User: Which surface does the binder cover on this thioesterase from an unclassified Pseudomonas?

Target: MDRNTFTPEQIIEASEALIHRRPIIVRRQVRWGDCDPAQVVYTPRFAEYAVAAAAFFFDDVFGKAFIARRADKSFGYPLRALSFEFEKSLTPHELFDMRVEVSAIRSRTFELTITGLRLDGEVAFRCLFVPICIAVDERRALPLPAEVRTALEEYMAECTTA

Starting binder, a 90-residue minibinder: NEEDSSFVILEIRLKKDKDDGSLELEAEFAKPGGEPFSITISLPSENRVNVEVSDADVSFEELRQLLSVLLDFMERAKSRLNPEEEEEEQ

Structure prediction before any mutation:
Amino acid sequence: MDRNTFTPEQIIEASEALIHRRPIIVRRQVRWGDCDPAQVVYTPRFAEYAVAAAAFFFDDVFGKAFIARRADKSFGYPLRALSFEFEKSLTPHELFDMRVEVSAIRSRTFELTITGLRLDGEVAFRCLFVPICIAVDERRALPLPAEVRTALEEYMAECTTA
Amino acid sequence: NEEDSSFVILEIRLKKDKDDGSLELEAEFAKPGGEPFSITISLPSENRVNVEVSDADVSFEELRQLLSVLLDFMERAKSRLNPEEEEEEQ
């Protein structure tokens, strides 16, 4: 694939796209700016990729109405922590997928496992992504609202039947 | 204050462990008029990355922007250190 064949609109649009919903799978192209001098992805850049995949997950699972209510409500679900383990390098222009699965639902947090998959089926990385429910004004952890827990459970159920 | 992702950088610290070469960046930010929050990026080994965010209502779009800035900083800092040292320093 030759970079000189892309139009500006294709470059802007082609960075990432939702390609599947249950489970959520986001496809992304590695850009040269993501890579170090060895022409592989600069490892901490994967944190940015994981945040992007989580954003697609939240938009799909909770919907626009839920996001709008969050803006008006006293609670939020920011990231508390993420951690990666890497298995394979990614190179410039390579397409890869990020599959988002709910792996735990706890009292105040939940866990997403975000798996980076090369298109040949090899795992490039595994990420544990942990949002936390907080009271926005007080910045204090809160129990997950029932509606959030239900949405996560429904996602898990839908992923096993899809 | 919610239409723009403007942030003020209050502090950035970069530490490299002399013994195991792990790298840690801790940055403190605030929105104009907002309370400070922090992001810590740790590279405990060549194949592991940890990110911790203090309890603050930071949207994922905002987080991506902040991470992009911090990762650029870390990459540039690593590049600068290579000419002056071949191994990690404290």

Expert: It covers an exposed strand edge, target R80 to F86, the neighbouring helix from T43 to F58, and nearby loops. The binder lays a strand along that edge and a helix against the target's helix. Every structure and outcome here comes from prediction, with nothing measured in a lab.

User: The first trial swaps V to Y at position 49. This strand valine touches target T43, P44 and F86, and its backbone pairs with F84. What happens?

Expert: The variant is expected to be a weaker binder. Tyrosine keeps the pairing and adds side-chain contact with target F84, but loses P44. Binder F60 also leaves target A54 and A55, so the large ring may shift the fit.

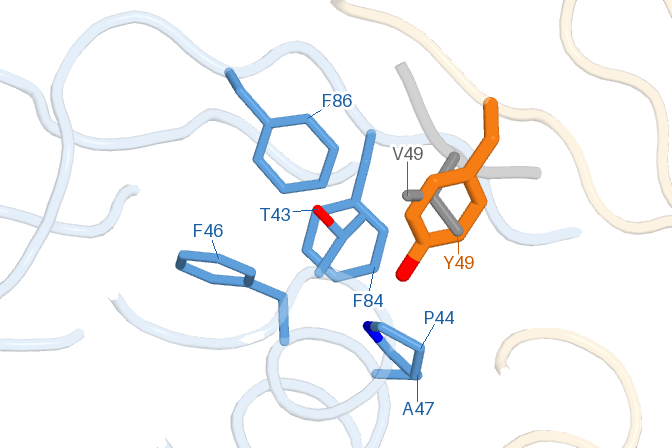
The V to Y swap at position 49 near target T43, P44, F84 and F86, with the old side chain gray, the new one orange and target residues blue. Throughout, dashed lines are the polar contacts of just the one model drawn; the text counts only contacts that most of the models share.

User: What about A to I at position 56, a loop alanine that grazes target P78, I134 and R139?

Expert: A much weaker binder is expected. The binder docks differently, and isoleucine finds no lasting partner. The original pose may lack room for a branched side chain here.

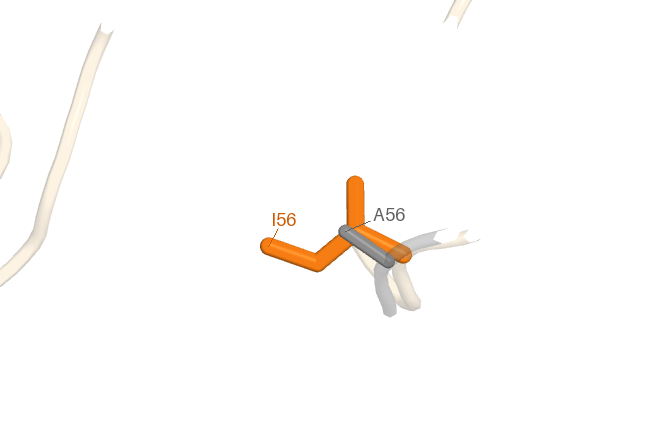
The A to I swap at position 56, with the old binder overlaid on the new pose and no target residue close enough to draw.

User: Next is R to F at position 64. This helix arginine forms a salt bridge with target E16 and lies against target V51 and A52, near the like-charged R28.

Expert: That design is expected to bind more weakly. Phenylalanine meets target A47 and E48 instead, and the bridge to E16 is gone, as is the one from binder D72 to target R45. The ring's contacts probably cannot replace the charge pairing.

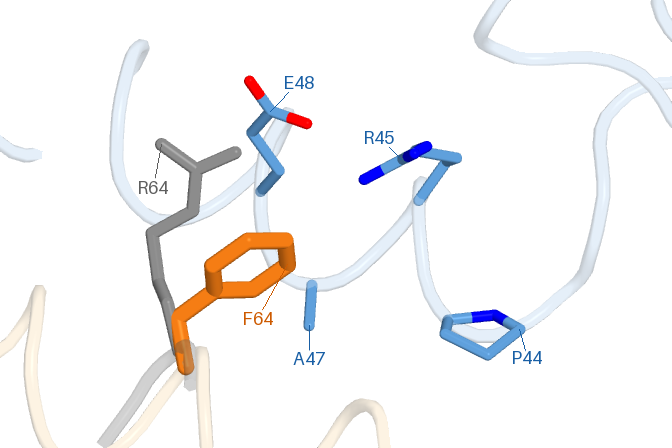
The R to F swap at position 64 near target A47 and E48, with the old binder overlaid on the new pose.

User: And V to I at position 49, where valine sits among target T43, P44 and F86?

Expert: This too is expected to be a weaker binder. Isoleucine keeps all of valine's contacts and adds target F84, so the contacts don't explain it. The site may be too snug for an extra carbon.

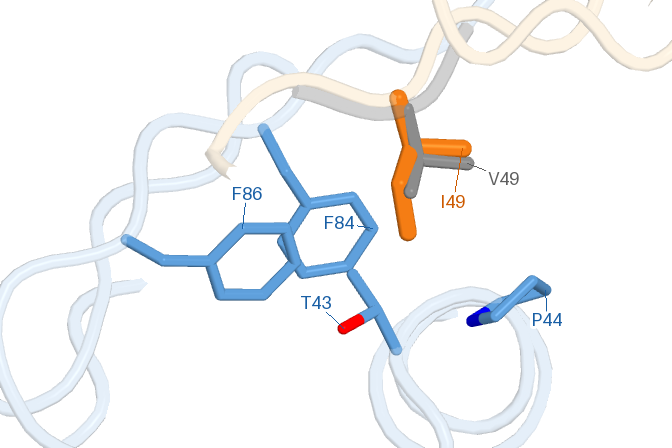
The V to I swap at position 49 beside target T43, P44, F84 and F86.

User: How does V to E at position 51 fare? The binder's valine rests against target L82 and hydrogen-bonds to its backbone.

Expert: Expect a far weaker binder, one the prediction cannot place reliably. Glutamate would likely bury a charge against a hydrophobic side chain, and it favors strands less than valine does.

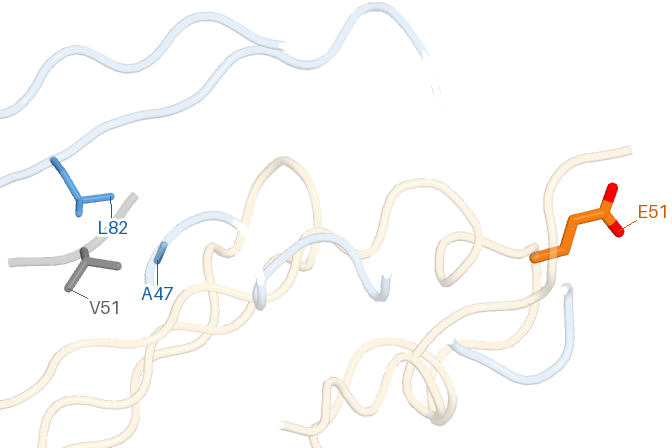
The V to E swap at position 51 near target A47 and L82, with the variant overlaid on the earlier pose.

User: Take F to Y at position 37, a strand residue that just brushes target R139.

Expert: The swap is expected to give a weaker binder. Tyrosine brushes R139 just as lightly. Elsewhere, binder S68 gains a hydrogen bond to target E48 while binder D72 loses its bridge to target R45, so any effect of the hydroxyl seems indirect.

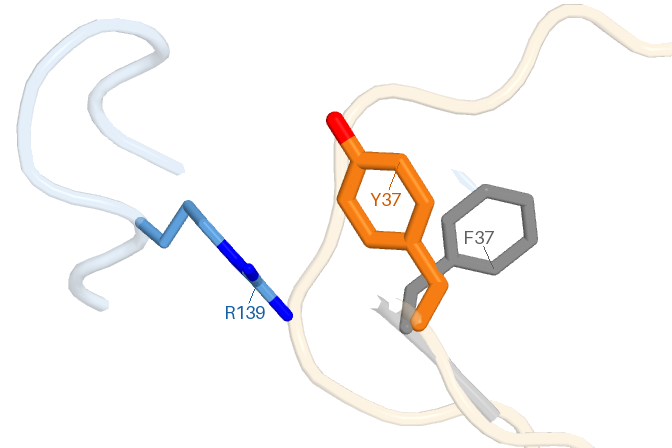
The F to Y swap at position 37 near target R139.

User: What of V to W at position 53? Valine touches target L79 and pairs with the backbone of R80.

Expert: The design is expected to be a much weaker binder, and no dependable docking emerges. Tryptophan is probably too bulky to let the two strands meet.

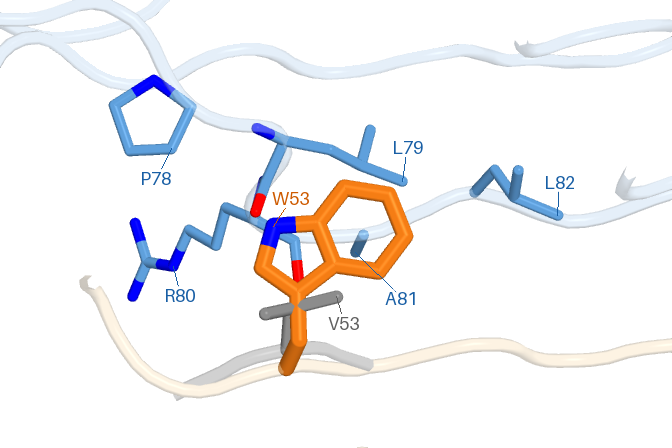
The V to W swap at position 53 beside target P78 to L82, with the variant overlaid on the earlier pose.

User: Now L to Y at position 71, a helix leucine resting against target P44 and R45.

Expert: A weaker binder is the expectation. Tyrosine touches the same residues, and binder N47 gains a hydrogen bond to target F86, but binder E75 loses contact with target Y42. This end of the helix may sit less well.

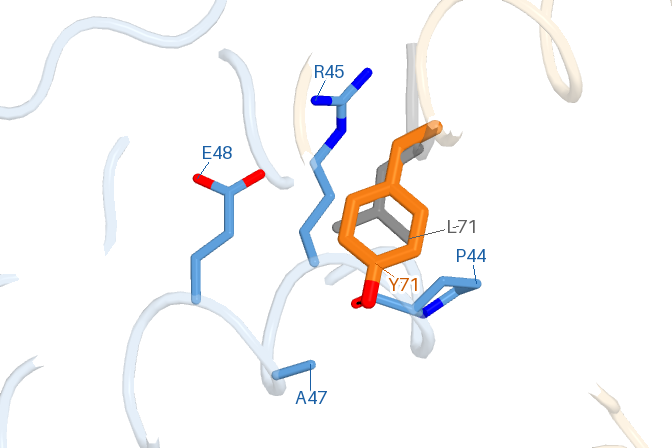
The L to Y swap at position 71 near target P44, R45, A47 and E48.

User: And L to F at position 71, replacing that same leucine against target P44 and R45?

Expert: This is expected to be a stronger binder, and it replaces the start as the best design so far. Phenylalanine keeps those contacts and reaches target A47. Since tyrosine differs only by a hydroxyl, a polar group at the ring's tip seems to fit poorly.

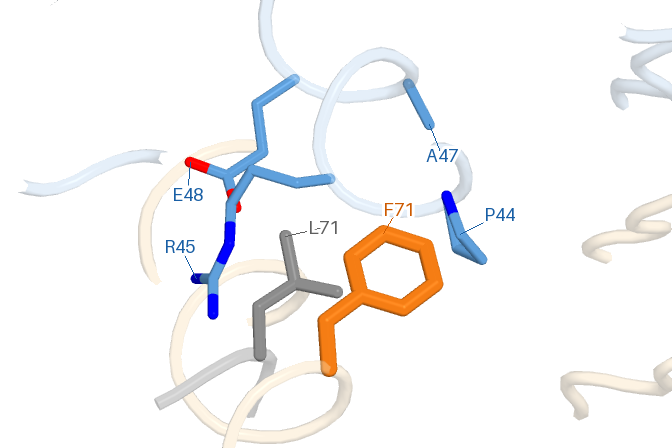
The L to F swap at position 71 near target P44, R45, A47 and E48.

User: With F71 carried forward, what does M to F at position 74 do? This helix methionine has no persistent contact with the target.

Expert: It is expected to make a weaker binder. Phenylalanine doesn't engage the target either, while binder R48 loses a salt bridge to target E85 and binder V49 leaves target P44. The ring may disturb the binder's own packing.

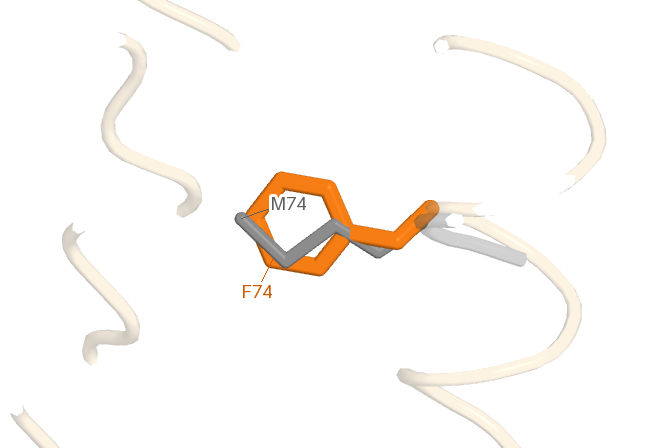
The M to F swap at position 74, with no target residue close enough to draw.

User: Then S to E at position 68, where the helix serine lightly touches target R45 and E48?

Expert: The result is expected to be a far weaker binder. The glutamate lands close to target E48, and the negative charges probably repel. Binder V49 also trades target P44 for F84, and binder A56 loses target R139.

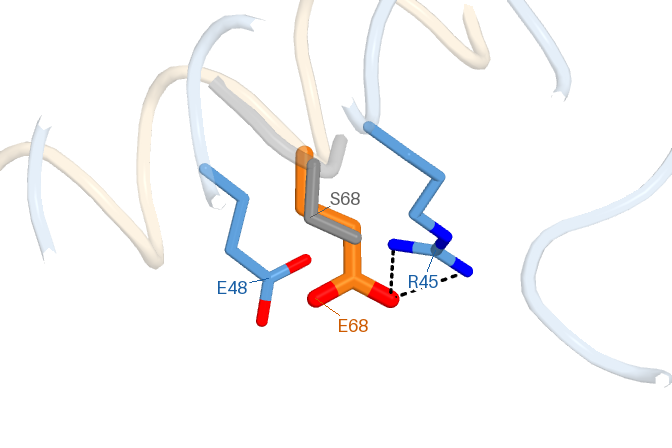
The S to E swap at position 68 near target R45 and E48.

User: What about V to W at position 53 with F71 present? Valine still meets target L79 and the backbone of R80.

Expert: Again a much weaker binder is expected, with no trustworthy placement on the target. The change at position 71 does not appear to relieve the likely crowding.

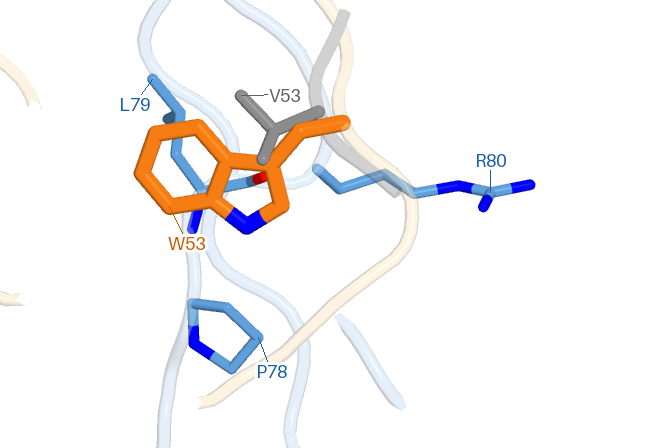
The V to W swap at position 53 beside target P78, L79 and R80.

User: Consider F to T at position 71, where the ring contacts target P44, R45 and A47.

Expert: The variant is expected to be a stronger binder and becomes the best design so far. Threonine keeps target P44 and R45, gives up A47 and adds Y42. Binder L43 gains target P44, and binder V49 gains target T43 and F84. The small side chain may let the neighbouring strand settle closer, so neither a ring nor the A47 contact seems essential.

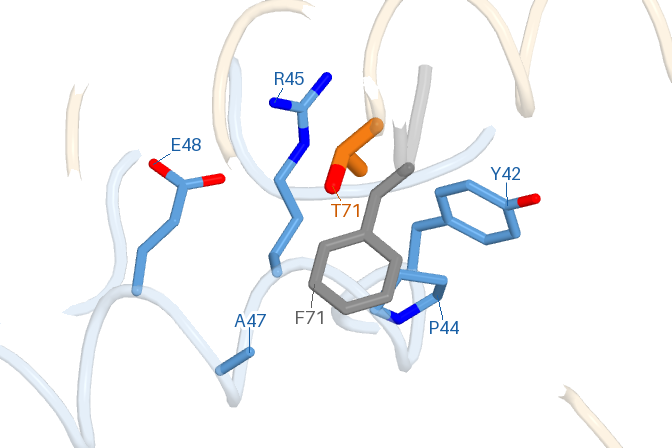
The F to T swap at position 71 near target Y42, P44, R45, A47 and E48.

User: Keeping T71, how about R to E at position 64? Arginine bridges to target E16 and touches target V51 and A52.

Expert: This is expected to be a far weaker binder. The pose changes, and glutamate holds no stable contact. Reversing the charge likely turns attraction to target E16 into repulsion, which fits the milder loss with neutral phenylalanine.

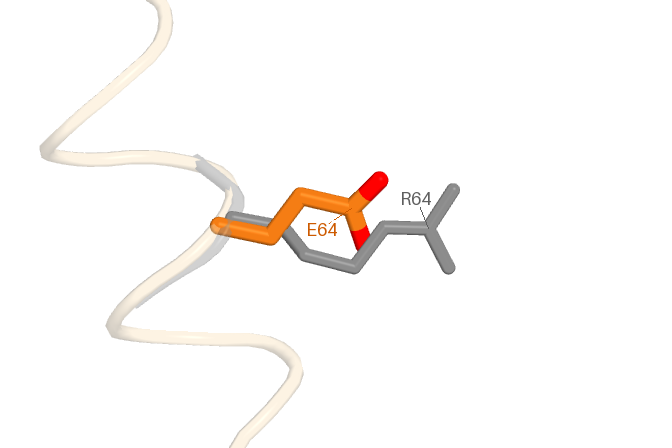
The R to E swap at position 64, with the old binder overlaid on the new pose and no target residue close enough to draw.

User: And V to K at position 49? Valine now nestles among target T43, P44, F84 and F86.

Expert: A much weaker binder is expected, and its docking is uncertain. Lysine would bring a long, charged chain into a largely hydrophobic site. Taken with tyrosine and isoleucine, this suggests a need for something small and nonpolar.

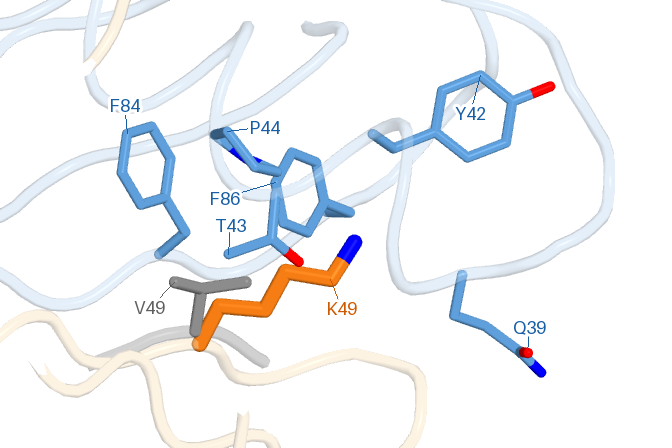
The V to K swap at position 49 near target T43, P44, F84 and F86.

User: What follows from N to K at position 47? This loop asparagine makes a backbone hydrogen bond with target F86.

Expert: It is expected to be about as strong a binder, so asparagine stays. Lysine keeps the bond, probably because it depends on the backbone alone, though binder D55 loses contact with target R139.

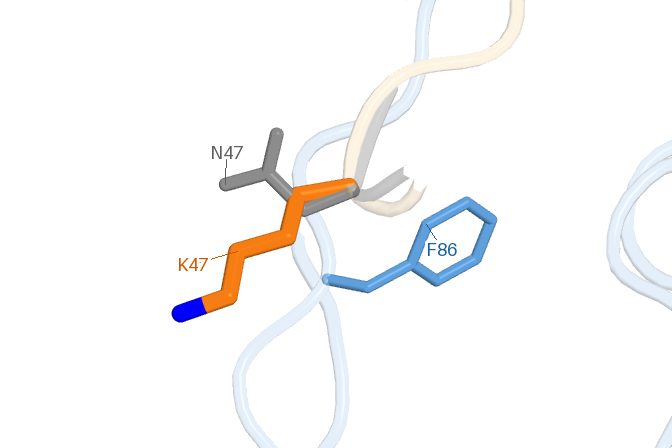
The N to K swap at position 47 beside target F86.

User: Which design is best overall?

Expert: The one that differs from the start only by L to T at position 71, reached by way of phenylalanine. It is expected to be a far stronger binder than the start, and its interface is predicted with confidence.

Final binder: NEEDSSFVILEIRLKKDKDDGSLELEAEFAKPGGEPFSITISLPSENRVNVEVSDADVSFEELRQLLSVLTDFMERAKSRLNPEEEEEEQ

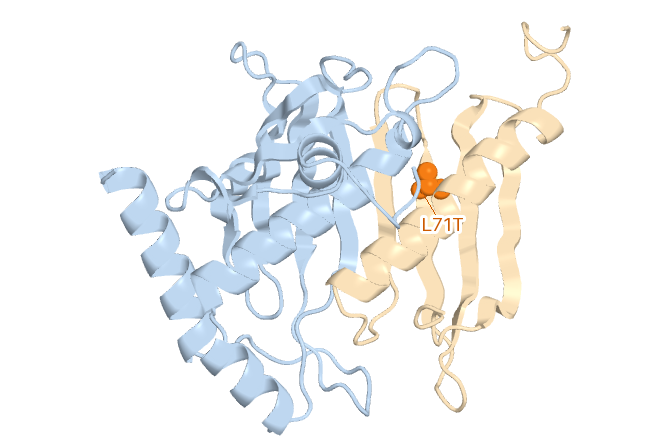
The final complex, with the target pale blue, the binder pale orange and the changed side chain at position 71 as orange spheres.

User: So what does this target want from a binder?

Expert: The predictions favor a strand whose backbone pairs with target R80, L82, F84 and F86, with compact, nonpolar valines at binder positions 49, 51 and 53. Binder position 47 accepts asparagine or lysine.

On the binder's helix, they favor arginine at 64 facing target E16, small, neutral serine at 68 near target E48, and threonine at 71 against target Y42, P44 and R45. Binder F60 and L63 cover the hydrophobic patch around target V51, and binder D72 and E75 pair with target R45, though no trial swaps these.

The modelled results argue against extra bulk at binder positions 49, 53 and 56, charge at 49 and 51, and glutamate at 64 and 68. They also favor keeping binder F37 and M74, which seem to matter despite little or no contact with the target.